User: The target is bacterial small ribosomal subunit protein bS6: MNECVKACPWEGVRTLAKRQYEAILILNPNVTEEELGTVQERVLNQIAVRGGEVSRVDTWGRRRMFYPIKHSRDGHYVICHFVADAPAIKLIENNWRITDGLLRHLVVRLGDA
The starting binder is this nanobody: EVQLVESGGGLVQPGGSLTLSCAASGSILYFNYTAWYRQAPGKKRELVAGITSRGSTKYMDSVKGRFTISRDNAKNSVYLQMNSLRAEDTAVYYCAAGWKLGGKVRYSYWGQGTLVTVSS

Predicted complex (target, then binder):
């Protein structure tokens, strides 16, 4: 029988714990390289708009997809690491779902910042 | 994977000119910020010039009017034209590429450096 007092101080105090995440972002590669760079900038900037801080961006480039999405058999793969509040992740992903040129995203929590 | 390779360093007399080049093995369009840094012996590495993907530039005060940073997306290259060189410009010059997001810059890749020596 676990007796956690509902009014425990740590339960009533919201701490904004920054956490480290990895995002795998797959962009539509069937555009000019200039447009691809613009979309990549827009996607990454959405992390900053939500108070996240990008610490690393690795560009893997064009890769074959196992499961083609819509009209693309390949994707442009970008891997980024960033730190953000956990509530911000839902907001970032919501923006990503409606971002033209972003075919797929996957966010994995790596740990506490 | 992106590699950055600097070239164009060398020995030059005061008042002379050099053009440094930084060639990227991948597309520099994948980064919204590129820059030249330098490090003289016994000193901290310092920003010399930076350029955004849209062409906006920034220079350290001591090089304004003498140095010009540019990028050529078709050649995947960034350049630093250095004019009116002075002894204090002697340093190893590094090319860097990364992202400027929310006012902060994070560099993903750095070159190996090219030595510039300004001496009589």
């Amino acid at each position: 029988m676990n007796e956690c007092v509902k009014a425990c101080p740590w339960e009533g105090v919201r701490t904004l714990a920054k956490r480290q995440y990895e995002a795998i972002l797959i962009l539509n590669p069937n555009v000019t390289e200039e447009e691809l760079g613009t979309v990549q900038e827009r996607v990454l900037n959405q992390i900053a708009v939500r108070g996240g801080e990008v610490s690393r961006v690795d560009t893997w480039g064009r890769r074959r997809m196992f499961y083609p999405i819509k009209h693309s058999r390949d994707g442009h793969y970008v891997i980024c690491h960033f730190v953000a509040d956990a509530p911000a992740i839902k907001l970032i992903e919501n923006n990503w779902r409606i971002t033209d040129g972003l075919l797929r995203h996957l966010v994995v929590r790596l740990g506490d910042a | 994977e992106v590699q950055l390779v600097e070239s164009g360093g060398g020995l030059v007399q005061p008042g002379g000119s050099l053009t440094l080049s930084c060639a990227a093995s991948g597309s520099i369009l994948y980064f919204n910020y590129t820059a030249w840094y330098r490090q003289a012996p016994g000193k901290k590495r310092e920003l010399v010039a930076g350029i955004t993907s849209r062409g906006s530039t920034k220079y350290m005060d001591s090089v304004k009017g003498r140095f010009t940073i540019s990028r050529d997306n078709a050649k995947n290259s960034v350049y630093l034209q250095m004019n009116s060189l002075r002894a204090e410009d002697t340093a190893v010059y590094y090319c860097a590429a990364g992202w400027k997001l929310g006012g902060k810059v994070r560099y993903s890749y750095w070159g190996q450096g090219t030595l510039v020596t300004v001496s009589s």
Where do they meet?

Advisor: The site spans a target helix, including E33, Q40, E41 and L44, and neighboring strand residues, including V54 to G61 and H76. The nanobody reaches it through its CDR1 and CDR3 loops. Numbering is sequential along each chain. Every structure and outcome here comes from computation, with no experimental measurement behind it.

User: In CDR1, Y30 rests against target L36, T59 and H76, and its backbone hydrogen-bonds to Q40. What does Y30->L do?

Advisor: Predicted affinity is essentially unchanged, so the starting design remains the parent sequence, the one each swap is made on and judged against. Leucine keeps the backbone bond to target Q40 but loses the packing, suggesting that the tyrosine ring adds little here.

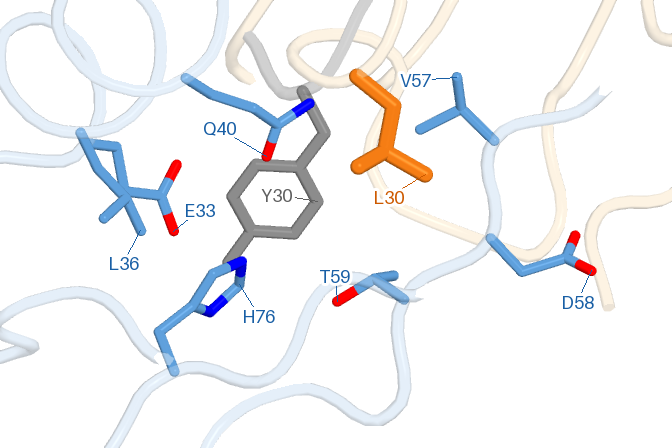
Y30->L, with the old side chain gray, the new one orange, and target residues including L36, Q40, T59 and H76 blue. The close-ups each come from a single predicted structure, whose polar contacts are dashed; the text counts only contacts that most of the models share.

User: Its neighbor L29 lies against target E33 and E34. What about L29->A?

Advisor: This mutant comes out about level in the prediction and is not kept. Alanine only grazes target E33 and G37, so leucine's contact with the helix seems dispensable.

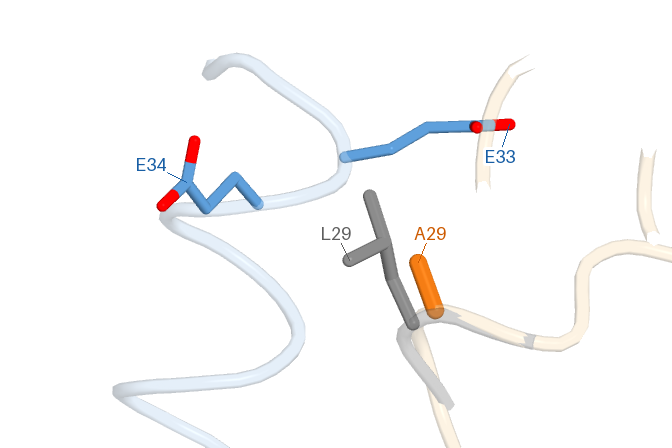
L29->A beside target E33 and E34.

User: In CDR3, K104 touches target E53 and forms a salt bridge with it. How does K104->R fare?

Advisor: It is predicted to weaken binding, and lysine stays. The mutant has no reliable modelled placement. Since arginine is also positive, charge alone is apparently insufficient, and its broader tip may fit less well.

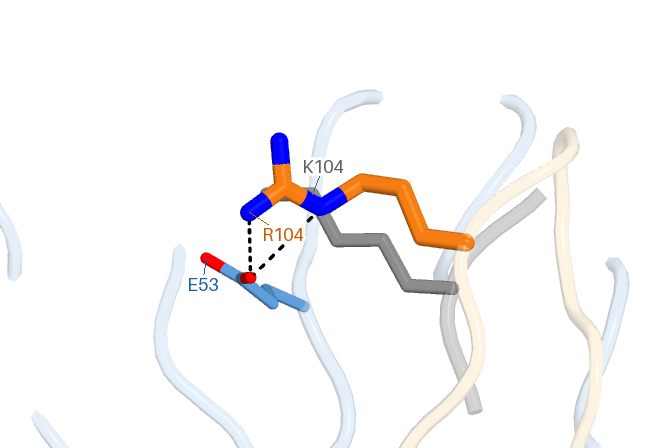
K104->R beside target E53.

User: W99 in CDR3 contacts target Q40, E41, L44 and V57. What happens with W99->S?

Advisor: Predicted affinity decreases, so the swap is dropped. The new contacts are uncertain, but serine is probably too small to span the target's helix and strand as the tryptophan ring does.

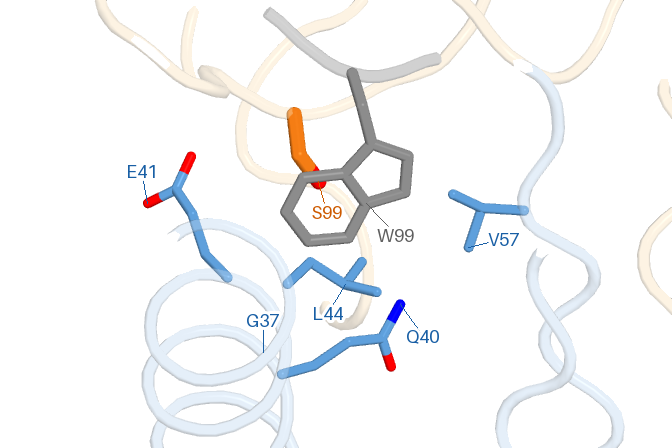
W99->S among target G37, Q40, E41, L44 and V57.

User: And K104->Y, replacing the lysine paired with target E53?

Advisor: That mutant comes out far behind in the prediction and is set aside. No dependable complex emerges. Tyrosine cannot form the salt bridge, and its rigid ring may also be hard to accommodate.

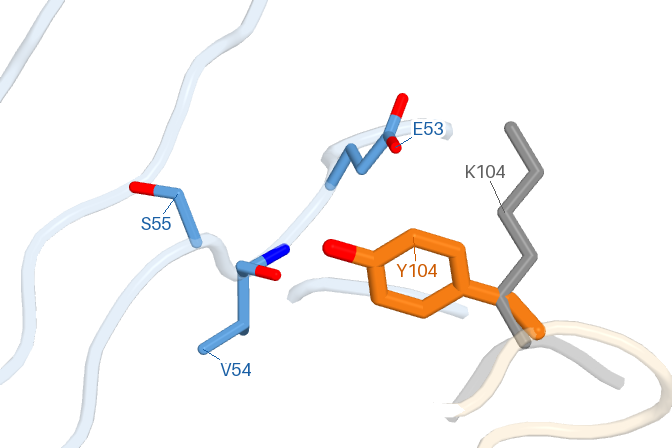
K104->Y laid onto the parent sequence's pose, near target E53, V54 and S55.

User: What does K104->V do at that same contact with target E53?

Advisor: It is computed to be unfavorable, so K104 remains. Valine's placement is unresolved, but it is short and uncharged. Together, these swaps suggest that lysine's combination of reach, flexibility and charge suits this parent sequence.

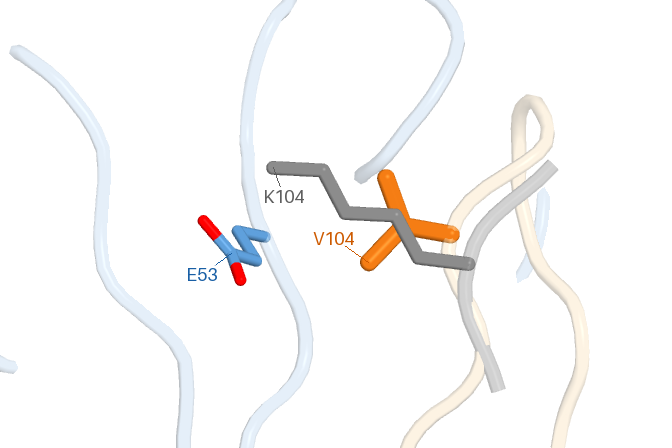
K104->V next to target E53.

User: N32 in CDR1 sits against target E41 and hydrogen-bonds to it. What about N32->Y?

Advisor: Predicted affinity decreases sharply, and asparagine is retained. Without a trustworthy structure, the likely explanation is that a large ring cannot reproduce the compact amide's bond to the glutamate.

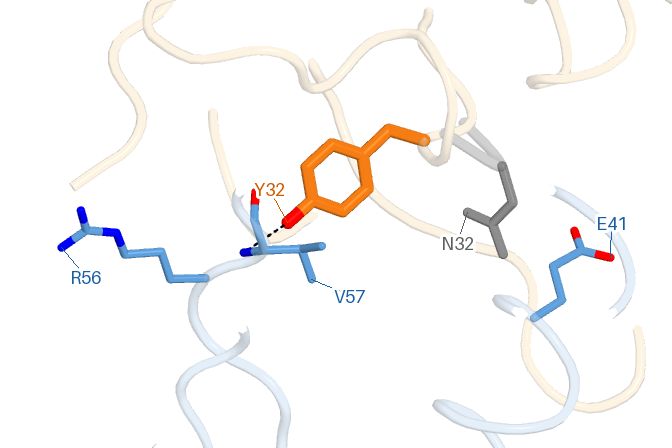
N32->Y with target E41, R56 and V57.

User: S108 in CDR3 hydrogen-bonds to the backbone of target V57. How does S108->W do?

Advisor: It is predicted to weaken binding greatly and is not adopted. The binding geometry is unclear. Tryptophan removes the hydroxyl that bonds to the strand, and its wide double ring may fit poorly there.

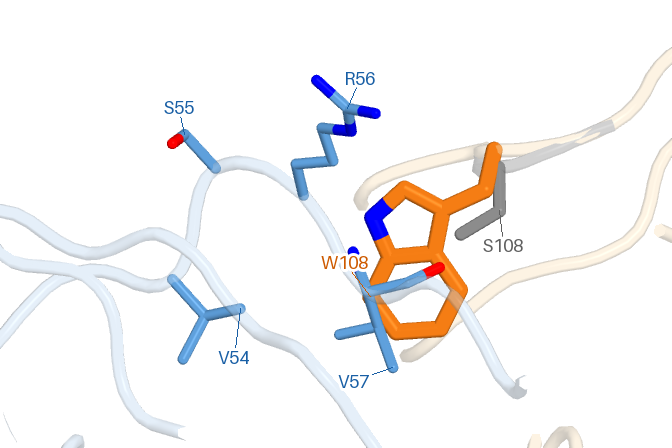
S108->W overlaid on the parent sequence's pose, along target V54, S55, R56 and V57.

User: Back in CDR1, Y30 touches target L36, T59 and H76. What does Y30->W give?

Advisor: Predicted affinity increases greatly, and this mutant becomes the parent sequence. W30 keeps the backbone bond to target Q40, lies against T59, G61 and H76, and adds a hydrogen bond to E33. Elsewhere, binder R54 gains a salt bridge with target E41. The indole probably suits this spot because it offers the strands a broad face while its NH can bond to the helix.

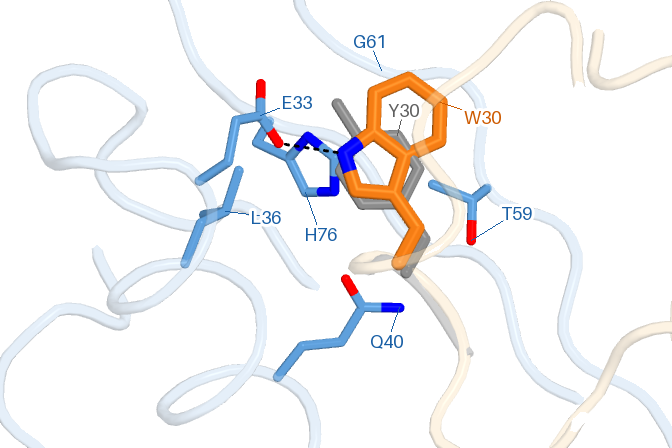
Y30->W among target E33, L36, Q40, T59, G61 and H76.

User: L101 in CDR3 nestles against target L44, N45 and V54. What about L101->W?

Advisor: The swap is computed to be strongly unfavorable, so leucine stays. The mutant cannot be placed with confidence. This largely nonpolar patch between helix and strand may lack room for tryptophan.

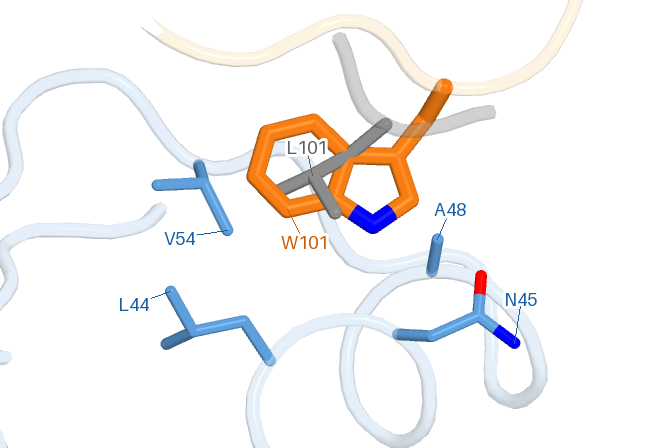
L101->W near target L44, N45, A48 and V54.

User: Binder R54, in CDR2, now pairs with target E41. What does R54->L do?

Advisor: It comes out far behind in the prediction, and arginine is kept. The resulting contacts are unknown, but leucine cannot make a salt bridge, which suggests that positive charge is useful beside this acidic helix.

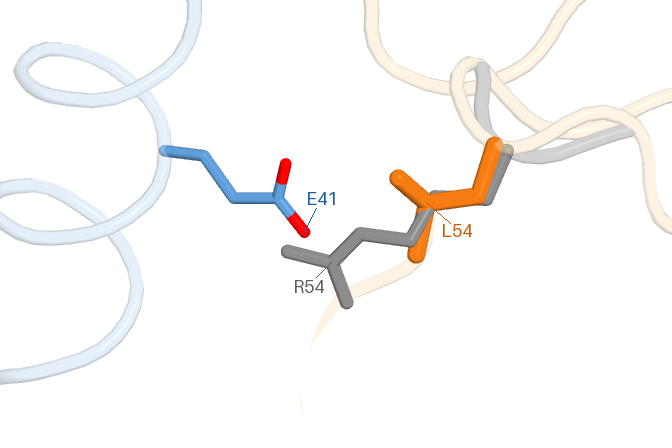
R54->L beside target E41.

User: Binder W30 bonds to target E33 and Q40 and covers T59, G61 and H76. How does W30->Q compare?

Advisor: Predicted affinity decreases steeply, leaving W30 in place. No reliable arrangement is found. Glutamine can also donate a hydrogen bond, so tryptophan's advantage probably depends on the size and shape of its ring too.

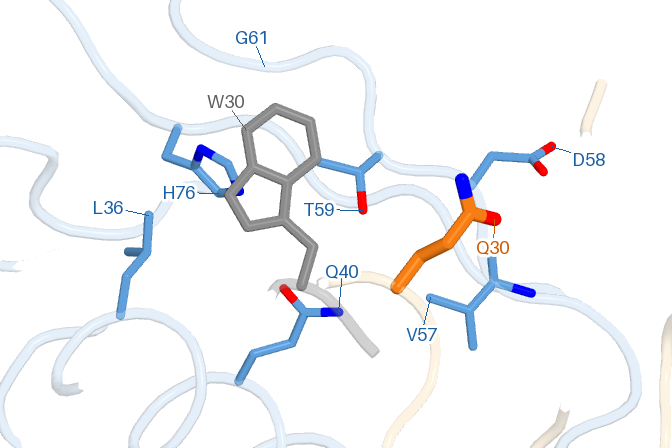
W30->Q with target residues including L36, Q40, T59, G61 and H76.

User: S27 in CDR1 only brushes target E33 in this parent sequence. What happens with S27->I?

Advisor: It is predicted to weaken binding substantially and is discarded. Serine's faint contact does not explain so large an effect, and the mutant's structure is uncertain. A branched side chain might crowd the interface or reshape the loop.

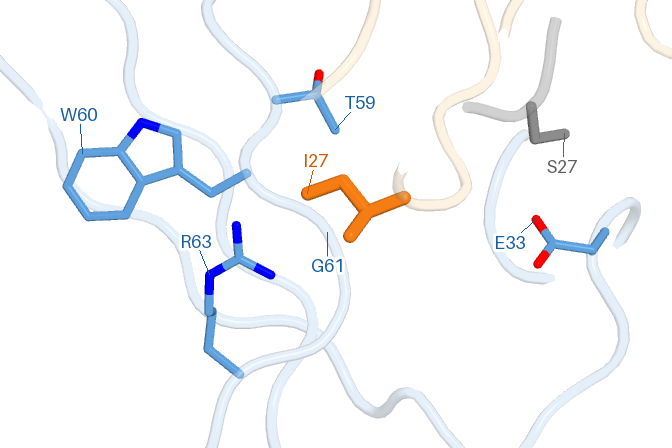
S27->I superimposed on the parent sequence's pose, near target E33, T59, W60, G61 and R63.

User: R106 in CDR3 forms a salt bridge with target E53 and touches S55. What about R106->Y?

Advisor: The mutant comes out behind in the prediction and is not carried forward. Tyrosine lies against target E53 and V54 and hydrogen-bonds to the V54 backbone. However, arginine's salt bridge is gone, and binder K104 stops packing against target E53. The ring's new contacts apparently fail to offset what it disturbs.

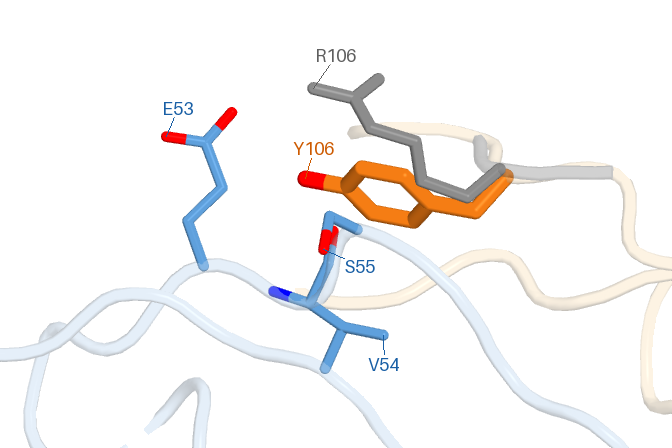
R106->Y beside target E53, V54 and S55.

User: And R106->S, starting from those same contacts with target E53 and S55?

Advisor: This swap is predicted to strengthen binding and joins Y30->W in the parent sequence. Serine touches only target S55, and binder W30 loses its backbone bond to target Q40. The contacts do not explain the gain, though a small residue may let CDR3 settle more easily against the strand.

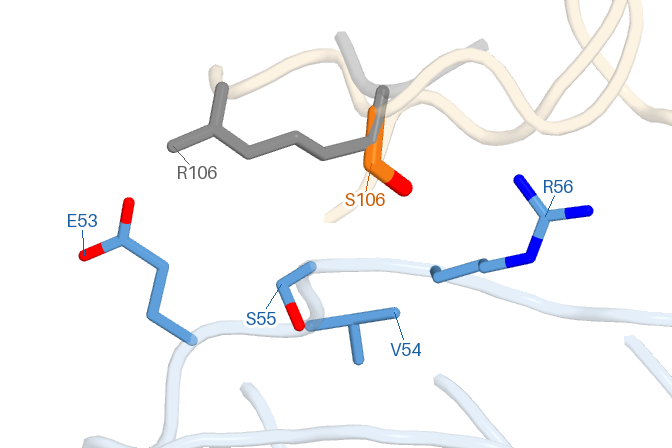
R106->S with target E53, V54, S55 and R56.

User: With binder S106 resting on target S55, what does S106->D do?

Advisor: It is computed to be highly unfavorable, so serine stays. The modelled placement is unreliable, but aspartate would bring negative charge close to target E53, making repulsion a plausible cause.

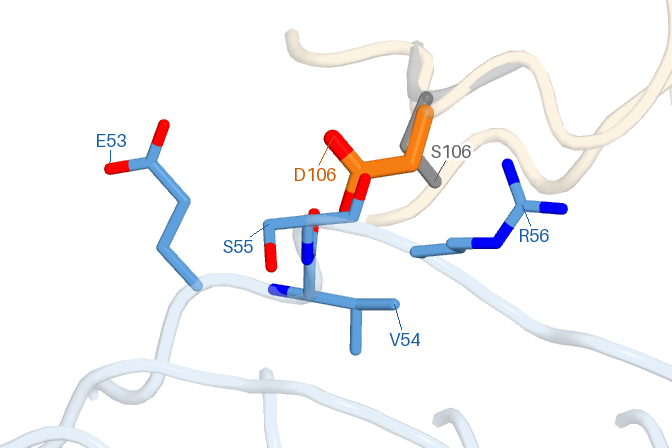
S106->D laid onto the parent sequence's pose, beside target E53, V54, S55 and R56.

User: Binder S108 now hydrogen-bonds to the target's V57 backbone and, through its own backbone, to target R56. How does S108->Y fare?

Advisor: It comes out ahead in the prediction and becomes the parent sequence. Tyrosine stretches along target V54, S55, R56 and V57 and hydrogen-bonds to the V54 backbone. Binder V2 gains a backbone-to-backbone bond with target T59, and binder S27 and W30 gain packing against target E33. Meanwhile, binder K104 loses its packing and salt bridge with target E53, and binder S106 leaves target S55.

Tyrosine probably helps by covering the strand while still offering a hydroxyl. Tryptophan lacks that group, but S108->W is made on a sequence with Y30 and R106, so the surroundings could also account for the difference.

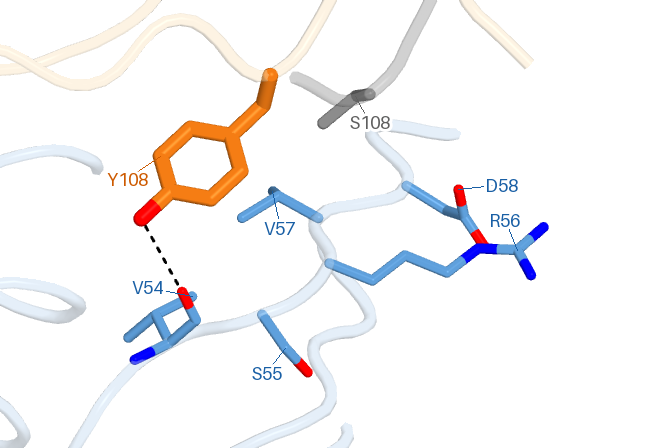
S108->Y along target V54, S55, R56, V57 and D58.

User: Binder S27 now sits against target E33. What about S27->A?

Advisor: Predicted affinity holds about steady, and the parent sequence keeps serine. Alanine preserves the contact with target E33, although binder V2 loses its bond to target T59. Taken with the isoleucine result, this suggests that small size matters more here than the hydroxyl.

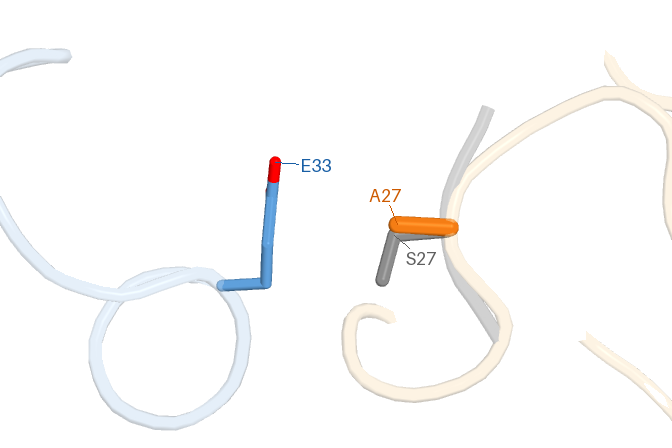
S27->A next to target E33.

User: G102 in CDR3 hydrogen-bonds through its backbone to target N45. What does G102->W do?

Advisor: Predicted affinity decreases markedly, so glycine remains. The mutant's contacts cannot be assigned reliably. The loop may need glycine's backbone freedom, or there may be no space for a large ring against the helix.

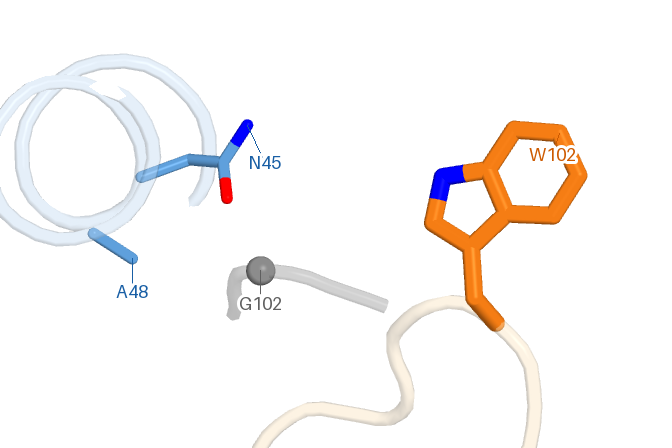
G102->W overlaid on the parent sequence's pose, near target N45 and A48.

User: Which design ranks highest overall?

Advisor: The mutant with Y30->W+R106->S+S108->Y comes out far ahead of the start in the prediction, and its interface is modelled with confidence. Its sequence is: EVQLVESGGGLVQPGGSLTLSCAASGSILWFNYTAWYRQAPGKKRELVAGITSRGSTKYMDSVKGRFTISRDNAKNSVYLQMNSLRAEDTAVYYCAAGWKLGGKVSYYYWGQGTLVTVSS

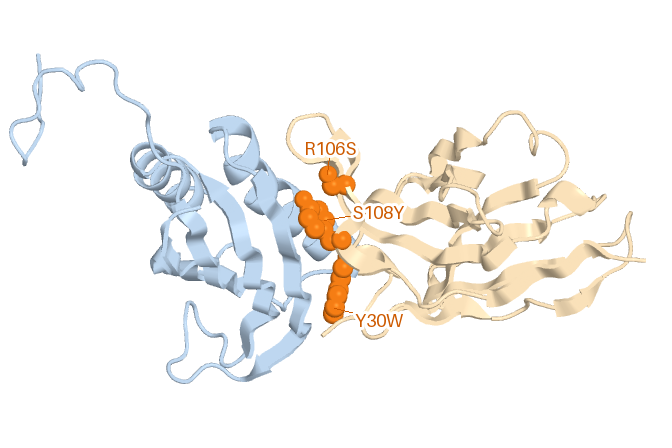
The whole final complex, with the target pale blue, the binder pale orange, and the side chains from Y30->W+R106->S+S108->Y as orange spheres.

User: What does this target want from a binder?

Advisor: The predictions favor aromatic side chains at three binder positions. W30 links target E33 to the surface around T59, G61 and H76, W99 spans the target helix and V57, and Y108 follows the target strand from V54 to V57. Binder Y109 adds hydrogen bonds to target V57 and T59, though no swap tests its contribution.

Along the helix, they favor a compact polar residue at binder N32 for target E41, a medium hydrophobic one at binder L101 for target L44, and glycine at binder 102 beside target N45. Binder positions 27 and 106 do best when small and uncharged, while 29 tolerates alanine. Binder R54 and K104 are preferred to the replacements tried, although their salt bridges are not among the final design's contacts.

The predictions argue against bulk at binder 27, 32 and 102, tryptophan at 101, giving up the rings of W30 or W99, and aspartate or tyrosine at 106. Tryptophan at 108 is also disfavored, at least in the starting sequence. Large rings appear to help only where their shape and hydrogen-bonding groups match the target surface.